Biochemist: The target is a stress responsive alpha-beta barrel domain protein from Verrucomicrobiota, and the binder is an antibody Fv.

The target sequence is: MLTHTVIFRTRRADKVALIREGLETLRNIEGVAFFHCGEPAPSPRPVVDDFFDCALVVAFEDDEAGLKRYSEHPIHVKFVEDYLKPAEGKLLVYDIKNFQK

The starting Fv is: VH: DVQLQESGPSLVKPSQTLSLTCSVTGDSIIIHILSWIRKFPGNRLEYMGYVDEDGDTYYNPSLKSRISITRDTSKNQYYLDLNSVTTEDTATYYCANQGGAYWGQGTLVTVSA VL: DIVLTQSPATLSVTPGNSVSLSCRASQSVGTKLHWYQQKSHESPRLLIKAANVLMSGIPSRFSGSGSGTDFTLSINSVETEDFGMYFCQQYYDLPYTFGGGTKLEIK

Modelled complex:
Amino acid sequence: MLTHTVIFRTRRADKVALIREGLETLRNIEGVAFFHCGEPAPSPRPVVDDFFDCALVVAFEDDEAGLKRYSEHPIHVKFVEDYLKPAEGKLLVYDIKNFQK
Amino acid sequence: DVQLQESGPSLVKPSQTLSLTCSVTGDSIIIHILSWIRKFPGNRLEYMGYVDEDGDTYYNPSLKSRISITRDTSKNQYYLDLNSVTTEDTATYYCANQGGAYWGQGTLVTVSA
Amino acid sequence: DIVLTQSPATLSVTPGNSVSLSCRASQSVGTKLHWYQQKSHESPRLLIKAANVLMSGIPSRFSGSGSGTDFTLSINSVETEDFGMYFCQQYYDLPYTFGGGTKLEIK
């Protein structure tokens, strides 16, 4: 299983709204094992970095093949062009696979 | 934990450039965005701008092209330059991290002829 | 710019009594509002993040509430160490802005 996690920092209210709208469109992409998007859950714990605007987590049973299929999906392509690029935000991306046995 | 400390001249003449350094010690990796904030006489606080971990900046439009914020990652230092100062730039200057949990002690800069 | 208006400007209180400090925003900031304490000759100290999240190490007598445009910082049973300035700050939109402050002083 591959888990794809993306953190968005744009720090402008209209750009946050734009990314939020775009993230909800990604929910319509089928063939994923899990999809969650949302906003920070603020924490008093210093180790928690909650200074971001939006995030998504998506997972694929077929690892890199699933990620490639997701990334090339027309909805995802439209997301990049119509929401991500105009928002001009920063991305932090973590991809996670199972531990090697 | 991380500590922030401002340093620089306490007196600057009008029309000169105000230059300050913020030195970071401790767990410097927790600093993703370094902000400069100033407090005027009379307790008014102004957010001046930031530099992020990629070196990209934001500057408050109130400061227009007078402000420059830079960093030297090898020294864990951040710099504020404010050009063409007037007496209205007299303030206590602070550096702070992105969430506002860590602030320097502040340094008073007086702009006087 | 989003204007934050704090009231009252000065609040005199006898230690042991409770107080509420107001911060009003010129437009909605959601819950993206911090509360700071600043004592004489010290740097600001973050008390409450995101309107209502009490920071680690801050006494439980402090609490925050509100969303949108109206925010309140409450101090139950004020102690002598609590006297000083209190500022709200929004981080909803750039430039981030601060309120004018409330001075909490001994009655």

Where do they meet?

Structural biologist: Mostly at target loops T10–R12, P42–P46 and D49–F51, along with strand residues R9, D53, K90 and L92 and helical A13. Every structure and binding effect here is computed, not measured. Antibody residues carry VH or VL and are numbered sequentially along each chain; unprefixed residues are the target's. The parent is the best design so far.

Biochemist: VH E53 in CDR-H2 forms a salt bridge with R9. What does VH E53→Q do?

Structural biologist: Predicted stability is about the same, so the parent stays. Glutamine gives up the bridge and only grazes L92, suggesting that this charge is dispensable here.

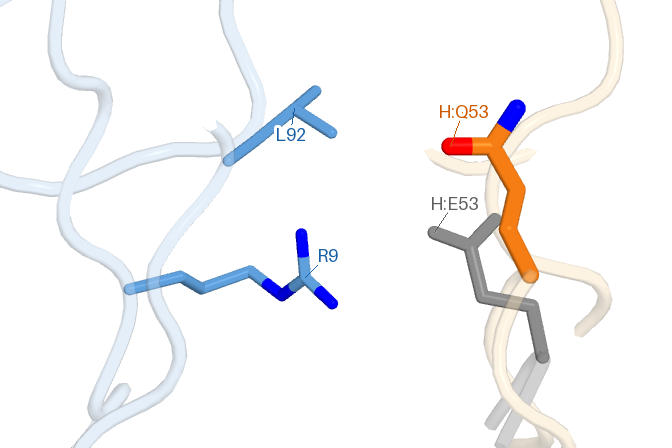
VH E53→Q near target R9 and L92, with the old side chain gray, the new one orange and target residues blue. Here and below, any dashes link polar atoms that lie close in one sampled model; a bond that most other predictions lack is treated as absent in the text.

Biochemist: VL L94 in CDR-L3 rests against R11 and R12. How about VL L94→Y?

Structural biologist: The mutation is predicted to be neutral and is not kept. Tyrosine makes a backbone-to-backbone hydrogen bond with R11 in place of leucine's packing. Elsewhere, VH Y50 meets F51, VH E53 meets L92 and VH Y58 meets R11, with no evident net benefit.

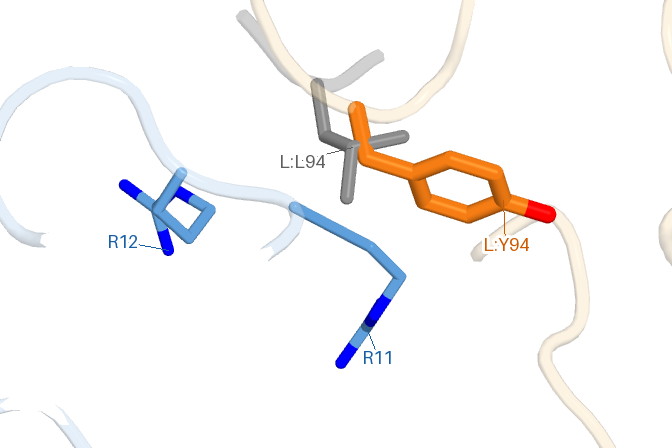
VL L94→Y beside target R11 and R12.

Biochemist: And VL D93→L? The aspartate lies against A13 and hydrogen-bonds to its backbone.

Structural biologist: That is predicted to destabilize the complex, so aspartate remains. Leucine merely brushes A13 and D14, and VL L94 loses its packing against R11. A hydrocarbon side chain cannot supply the hydrogen bond, which probably helps seat this loop.

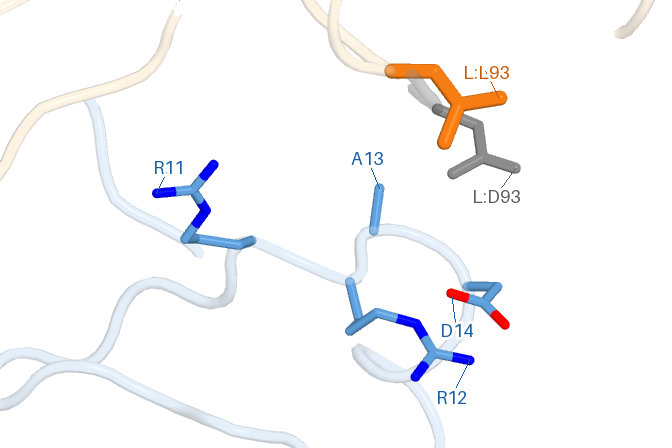
VL D93→L with target R11, R12, A13 and D14.

Biochemist: VH D56 in CDR-H2 touches K90 and pairs with its charge. What follows from VH D56→A?

Structural biologist: Little changes in predicted stability, and the parent stands. Alanine has no lasting target contact, but VH E53 picks up a salt bridge to K90. Neighboring acids seem able to cover for the loss.

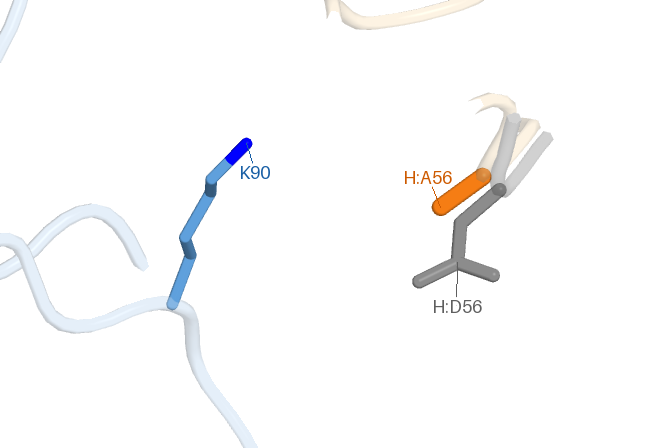
VH D56→A near target K90.

Biochemist: In CDR-H3, VH Q98 sits against F51. What happens with VH Q98→A?

Structural biologist: It is predicted to stabilize the complex, and this design becomes the parent. Alanine still contacts F51, while VL K49 gains packing against P42. A methyl group may fit beside the aromatic ring more easily than a long polar side chain.

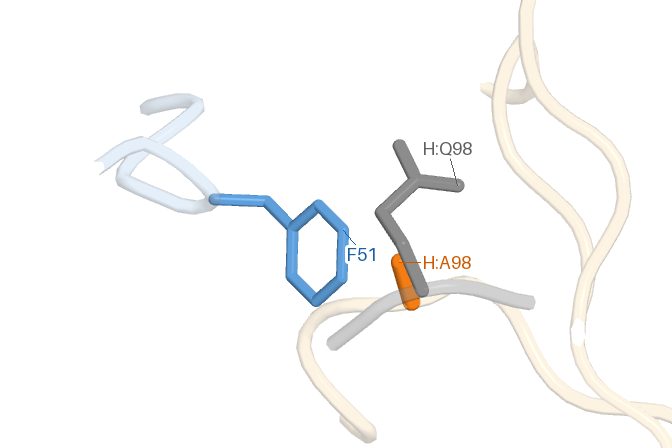
VH Q98→A beside target F51.

Biochemist: VL Y92 in CDR-L3 leans on A13. How does VL Y92→N fare?

Structural biologist: Asparagine is predicted to destabilize the complex and is dropped. It scarcely reaches A13, and VL D93 loses its packing there too. The broad ring probably offers the target's alanine a surface that a short amide cannot.

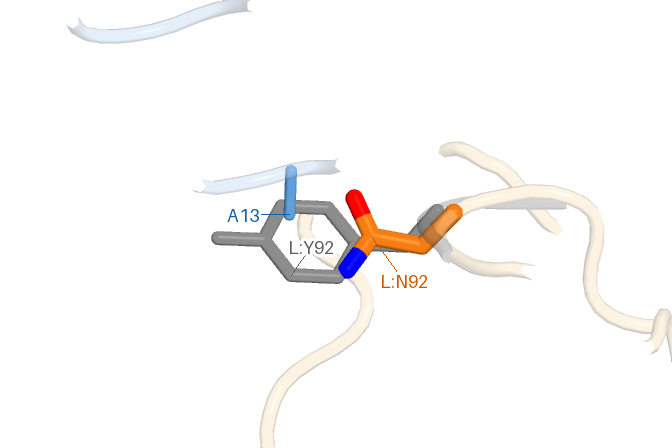
VL Y92→N near target A13.

Biochemist: Back at the leucine by R11 and R12, what about VL L94→M?

Structural biologist: The complex is expected to be about as stable as before, so leucine stays. Methionine lies along R11 and their backbones hydrogen-bond, while VH D56 loses its packing against K90. Another sizable nonpolar residue apparently serves equally well.

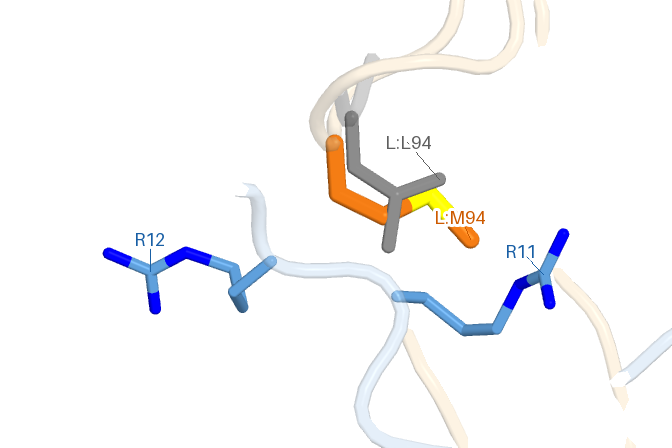
VL L94→M with target R11 and R12.

Biochemist: VH Y102 in CDR-H3 contacts P46. What is the effect of VH Y102→H?

Structural biologist: No real shift in stability is predicted, and the parent is retained. Histidine makes no persistent contact, VH A101 comes away from P46, and VL S56 loses its backbone-to-backbone hydrogen bond with P44. The contacts don't explain why those losses are tolerated.

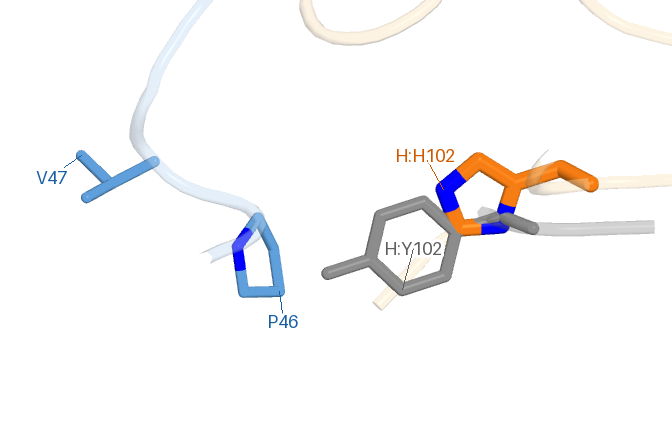
VH Y102→H near target P46 and V47.

Biochemist: VL Y96 in CDR-L3 hydrogen-bonds to R11 and rests on F51. What does VL Y96→L give?

Structural biologist: A design level with the parent in predicted stability, so it is not adopted. Leucine only skims F51, but VL L94 gains a backbone hydrogen bond with R11 and VH E53 settles against L92. Those gains may offset the lost tyrosine contacts.

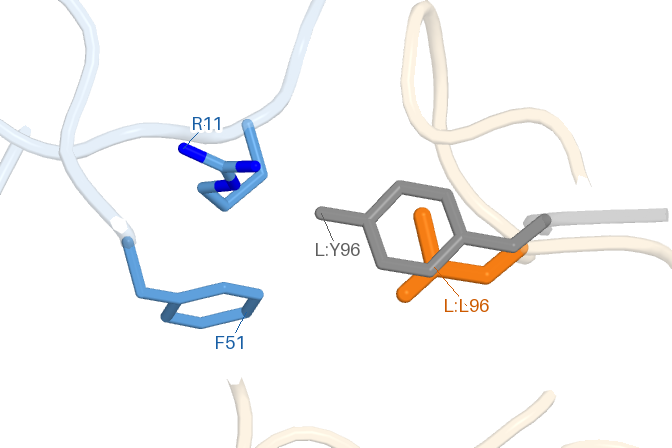
VL Y96→L beside target R11 and F51.

Biochemist: In the same loop, VL Y91 makes only glancing contact with R11. And VL Y91→D?

Structural biologist: This mutation is predicted to stabilize the complex and is carried forward. Aspartate forms a salt bridge with R11, and VL K49 gains packing against D50. The new charge pair likely outweighs any repulsion from VL K32, which now lies close to R11.

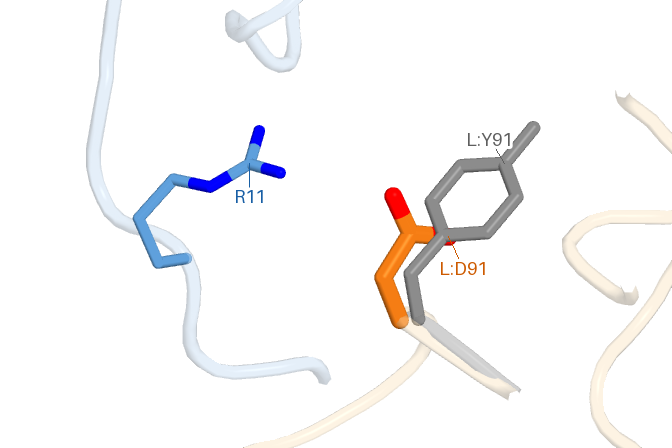
VL Y91→D near target R11.

Biochemist: The parent has VH A98 against F51. How does VH A98→H compare?

Structural biologist: Histidine is predicted to destabilize the complex, so alanine is kept. The F51 contact survives, but packing is lost between VH I33 and R9 and between VL K49 and D50. VL L94 gains a backbone hydrogen bond to R12, and VL K32 moves away from R11. As with glutamine, extra bulk may disturb how the Fv sits.

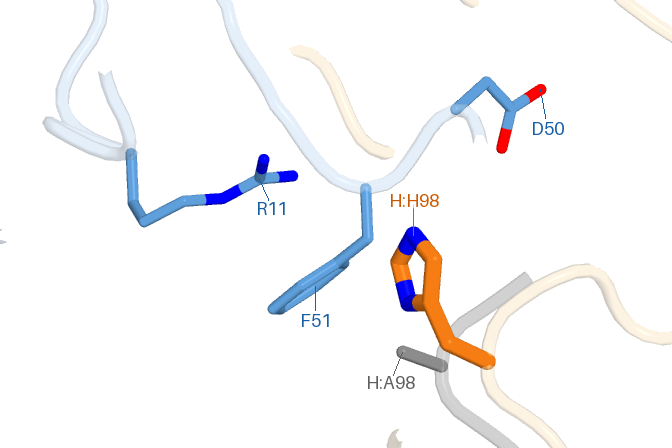
VH A98→H with target R11, D50 and F51.

Biochemist: What about VL Y96→F, at the tyrosine that touches F51 and hydrogen-bonds to R11?

Structural biologist: Removing the hydroxyl is predicted to stabilize the complex, giving a new parent. Phenylalanine nestles against R11 and F51. VH D52 gains a salt bridge with R9, and VL L94 a backbone hydrogen bond with R11. With VL D91 now pairing with R11, the hydroxyl may be unnecessary, while the ring preserves packing that leucine largely lost in an earlier parent.

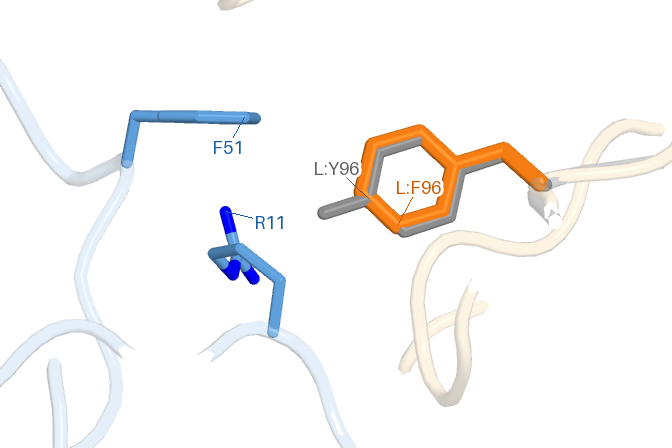
VL Y96→F beside target R11 and F51.

Biochemist: VH D52 in CDR-H2 now bridges to R9 and K90. What comes of VH D52→Y?

Structural biologist: It is predicted to destabilize the complex greatly, and the parent stays. Tyrosine lies against both residues without pairing with their charges, and VH E53 loses its bridge to R9. This basic patch probably needs an acid here.

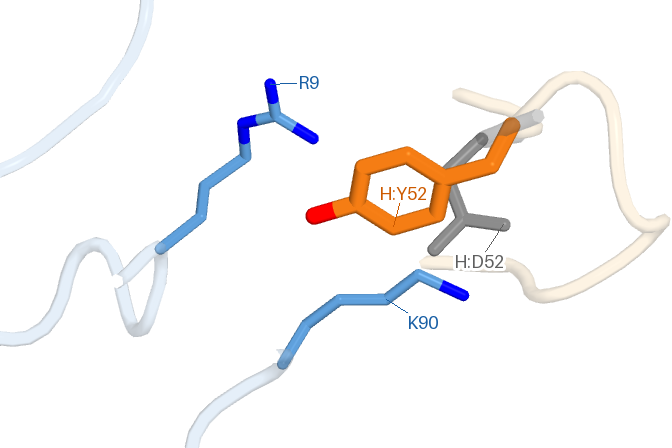
VH D52→Y near target R9 and K90.

Biochemist: And VH D52→E, starting from those same salt bridges?

Structural biologist: Glutamate is predicted to destabilize the complex too, though less severely, and is set aside. It keeps the bridges and presses against K90, yet VH E53 again loses R9. That loss was tolerated with VH E53→Q, so it is an incomplete explanation; the extra length may fit poorly.

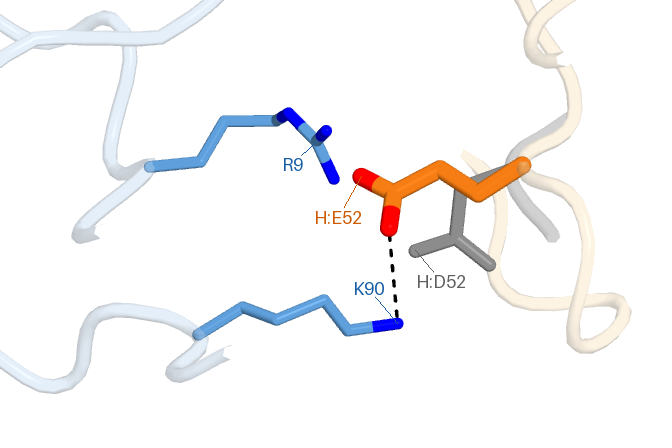
VH D52→E with target R9 and K90.

Biochemist: VL L54 in CDR-L2 just brushes P44. What does VL L54→V change?

Structural biologist: Predicted stability is essentially unaltered, and leucine remains. Valine is similarly marginal to P44, although VL K49 loses its packing against D50. The position seems too peripheral for this swap to matter.

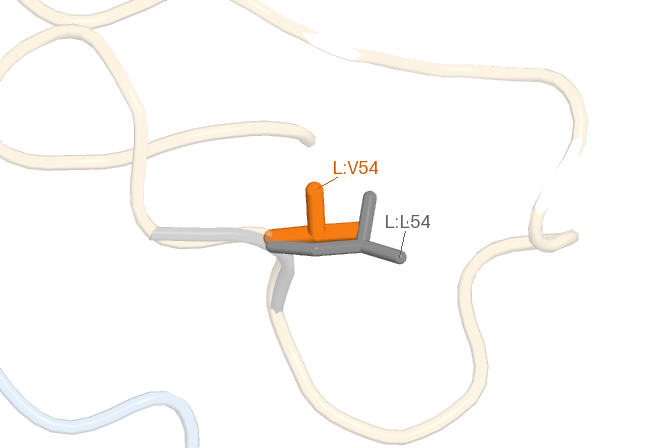
VL L54→V, with no target residue close enough to be drawn.

Biochemist: VL L94 now lies against R11, with a hydrogen bond between their backbones. How about VL L94→G?

Structural biologist: The mutation is predicted to destabilize the complex and is not taken up. The backbone bond persists and VL D93 gains a salt bridge with R12, but leucine's packing goes, as does that of VH I33 against R9. Tyrosine was tolerated without clear R11 packing, so glycine's flexibility may be the more important problem.

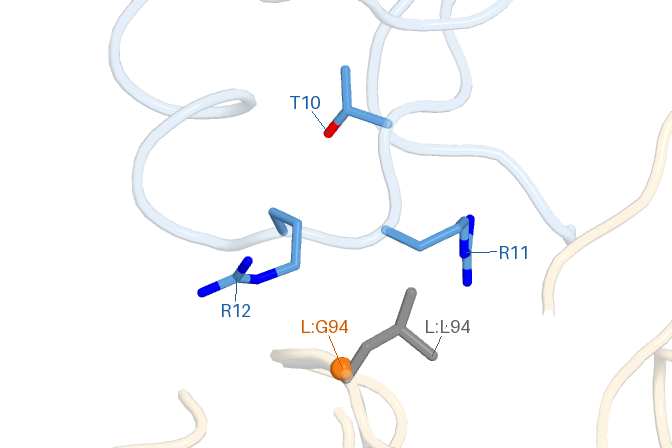
VL L94→G near target T10, R11 and R12.

Biochemist: Framework residue VL K49 contacts P42 and D50, forms a salt bridge with D50, and hydrogen-bonds to the S43 backbone. What happens with VL K49→D?

Structural biologist: Reversing the charge is predicted to destabilize the complex sharply, so lysine stays. Those interactions vanish, leaving aspartate near the negative D50. Lost reach and charge repulsion probably both contribute.

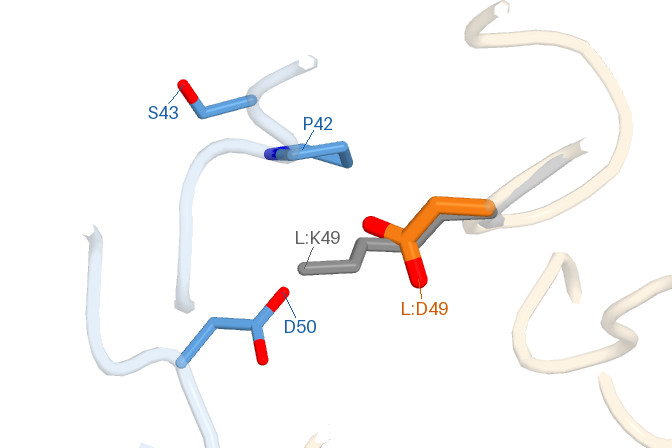
VL K49→D with target P42, S43 and D50.

Biochemist: Which design is best overall?

Structural biologist: The one combining VH Q98→A, VL Y91→D and VL Y96→F. Together they are predicted to stabilize the complex greatly relative to the start, and the interface is modelled with confidence.

Its sequence is: VH: DVQLQESGPSLVKPSQTLSLTCSVTGDSIIIHILSWIRKFPGNRLEYMGYVDEDGDTYYNPSLKSRISITRDTSKNQYYLDLNSVTTEDTATYYCANAGGAYWGQGTLVTVSA VL: DIVLTQSPATLSVTPGNSVSLSCRASQSVGTKLHWYQQKSHESPRLLIKAANVLMSGIPSRFSGSGSGTDFTLSINSVETEDFGMYFCQQDYDLPFTFGGGTKLEIK

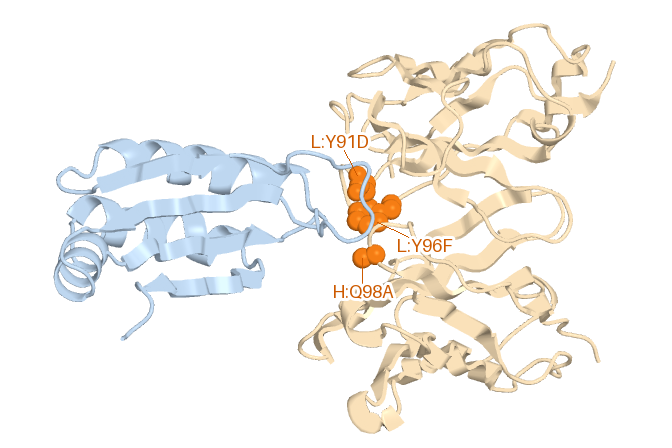
The whole final complex, with the target pale blue, the binder pale orange and side chains that differ from the start as orange spheres.

Biochemist: So what does this target want from a binder?

Structural biologist: The predictions favor well-placed opposite charges: aspartate at VH 52 for R9 and K90, aspartate at VL 91 for R11, and lysine at VL 49 for D50 and the S43 backbone. Around F51, they favor a small alanine at VH 98 and phenylalanine at VL 96. Along R11–A13, they prefer tyrosine at VL 92, a hydrogen-bonding aspartate at VL 93, and a substantial side chain at VL 94, whether leucine, methionine or tyrosine.

VH 53, VH 56, VH 102 and VL 54 each tolerate the mutation tried. The predictions argue against bulk at VH 98, leucine at VL 93, asparagine at VL 92, glycine at VL 94 and even a longer acid at VH 52. Above all, they disfavor an uncharged ring at VH 52 or an acid at VL 49.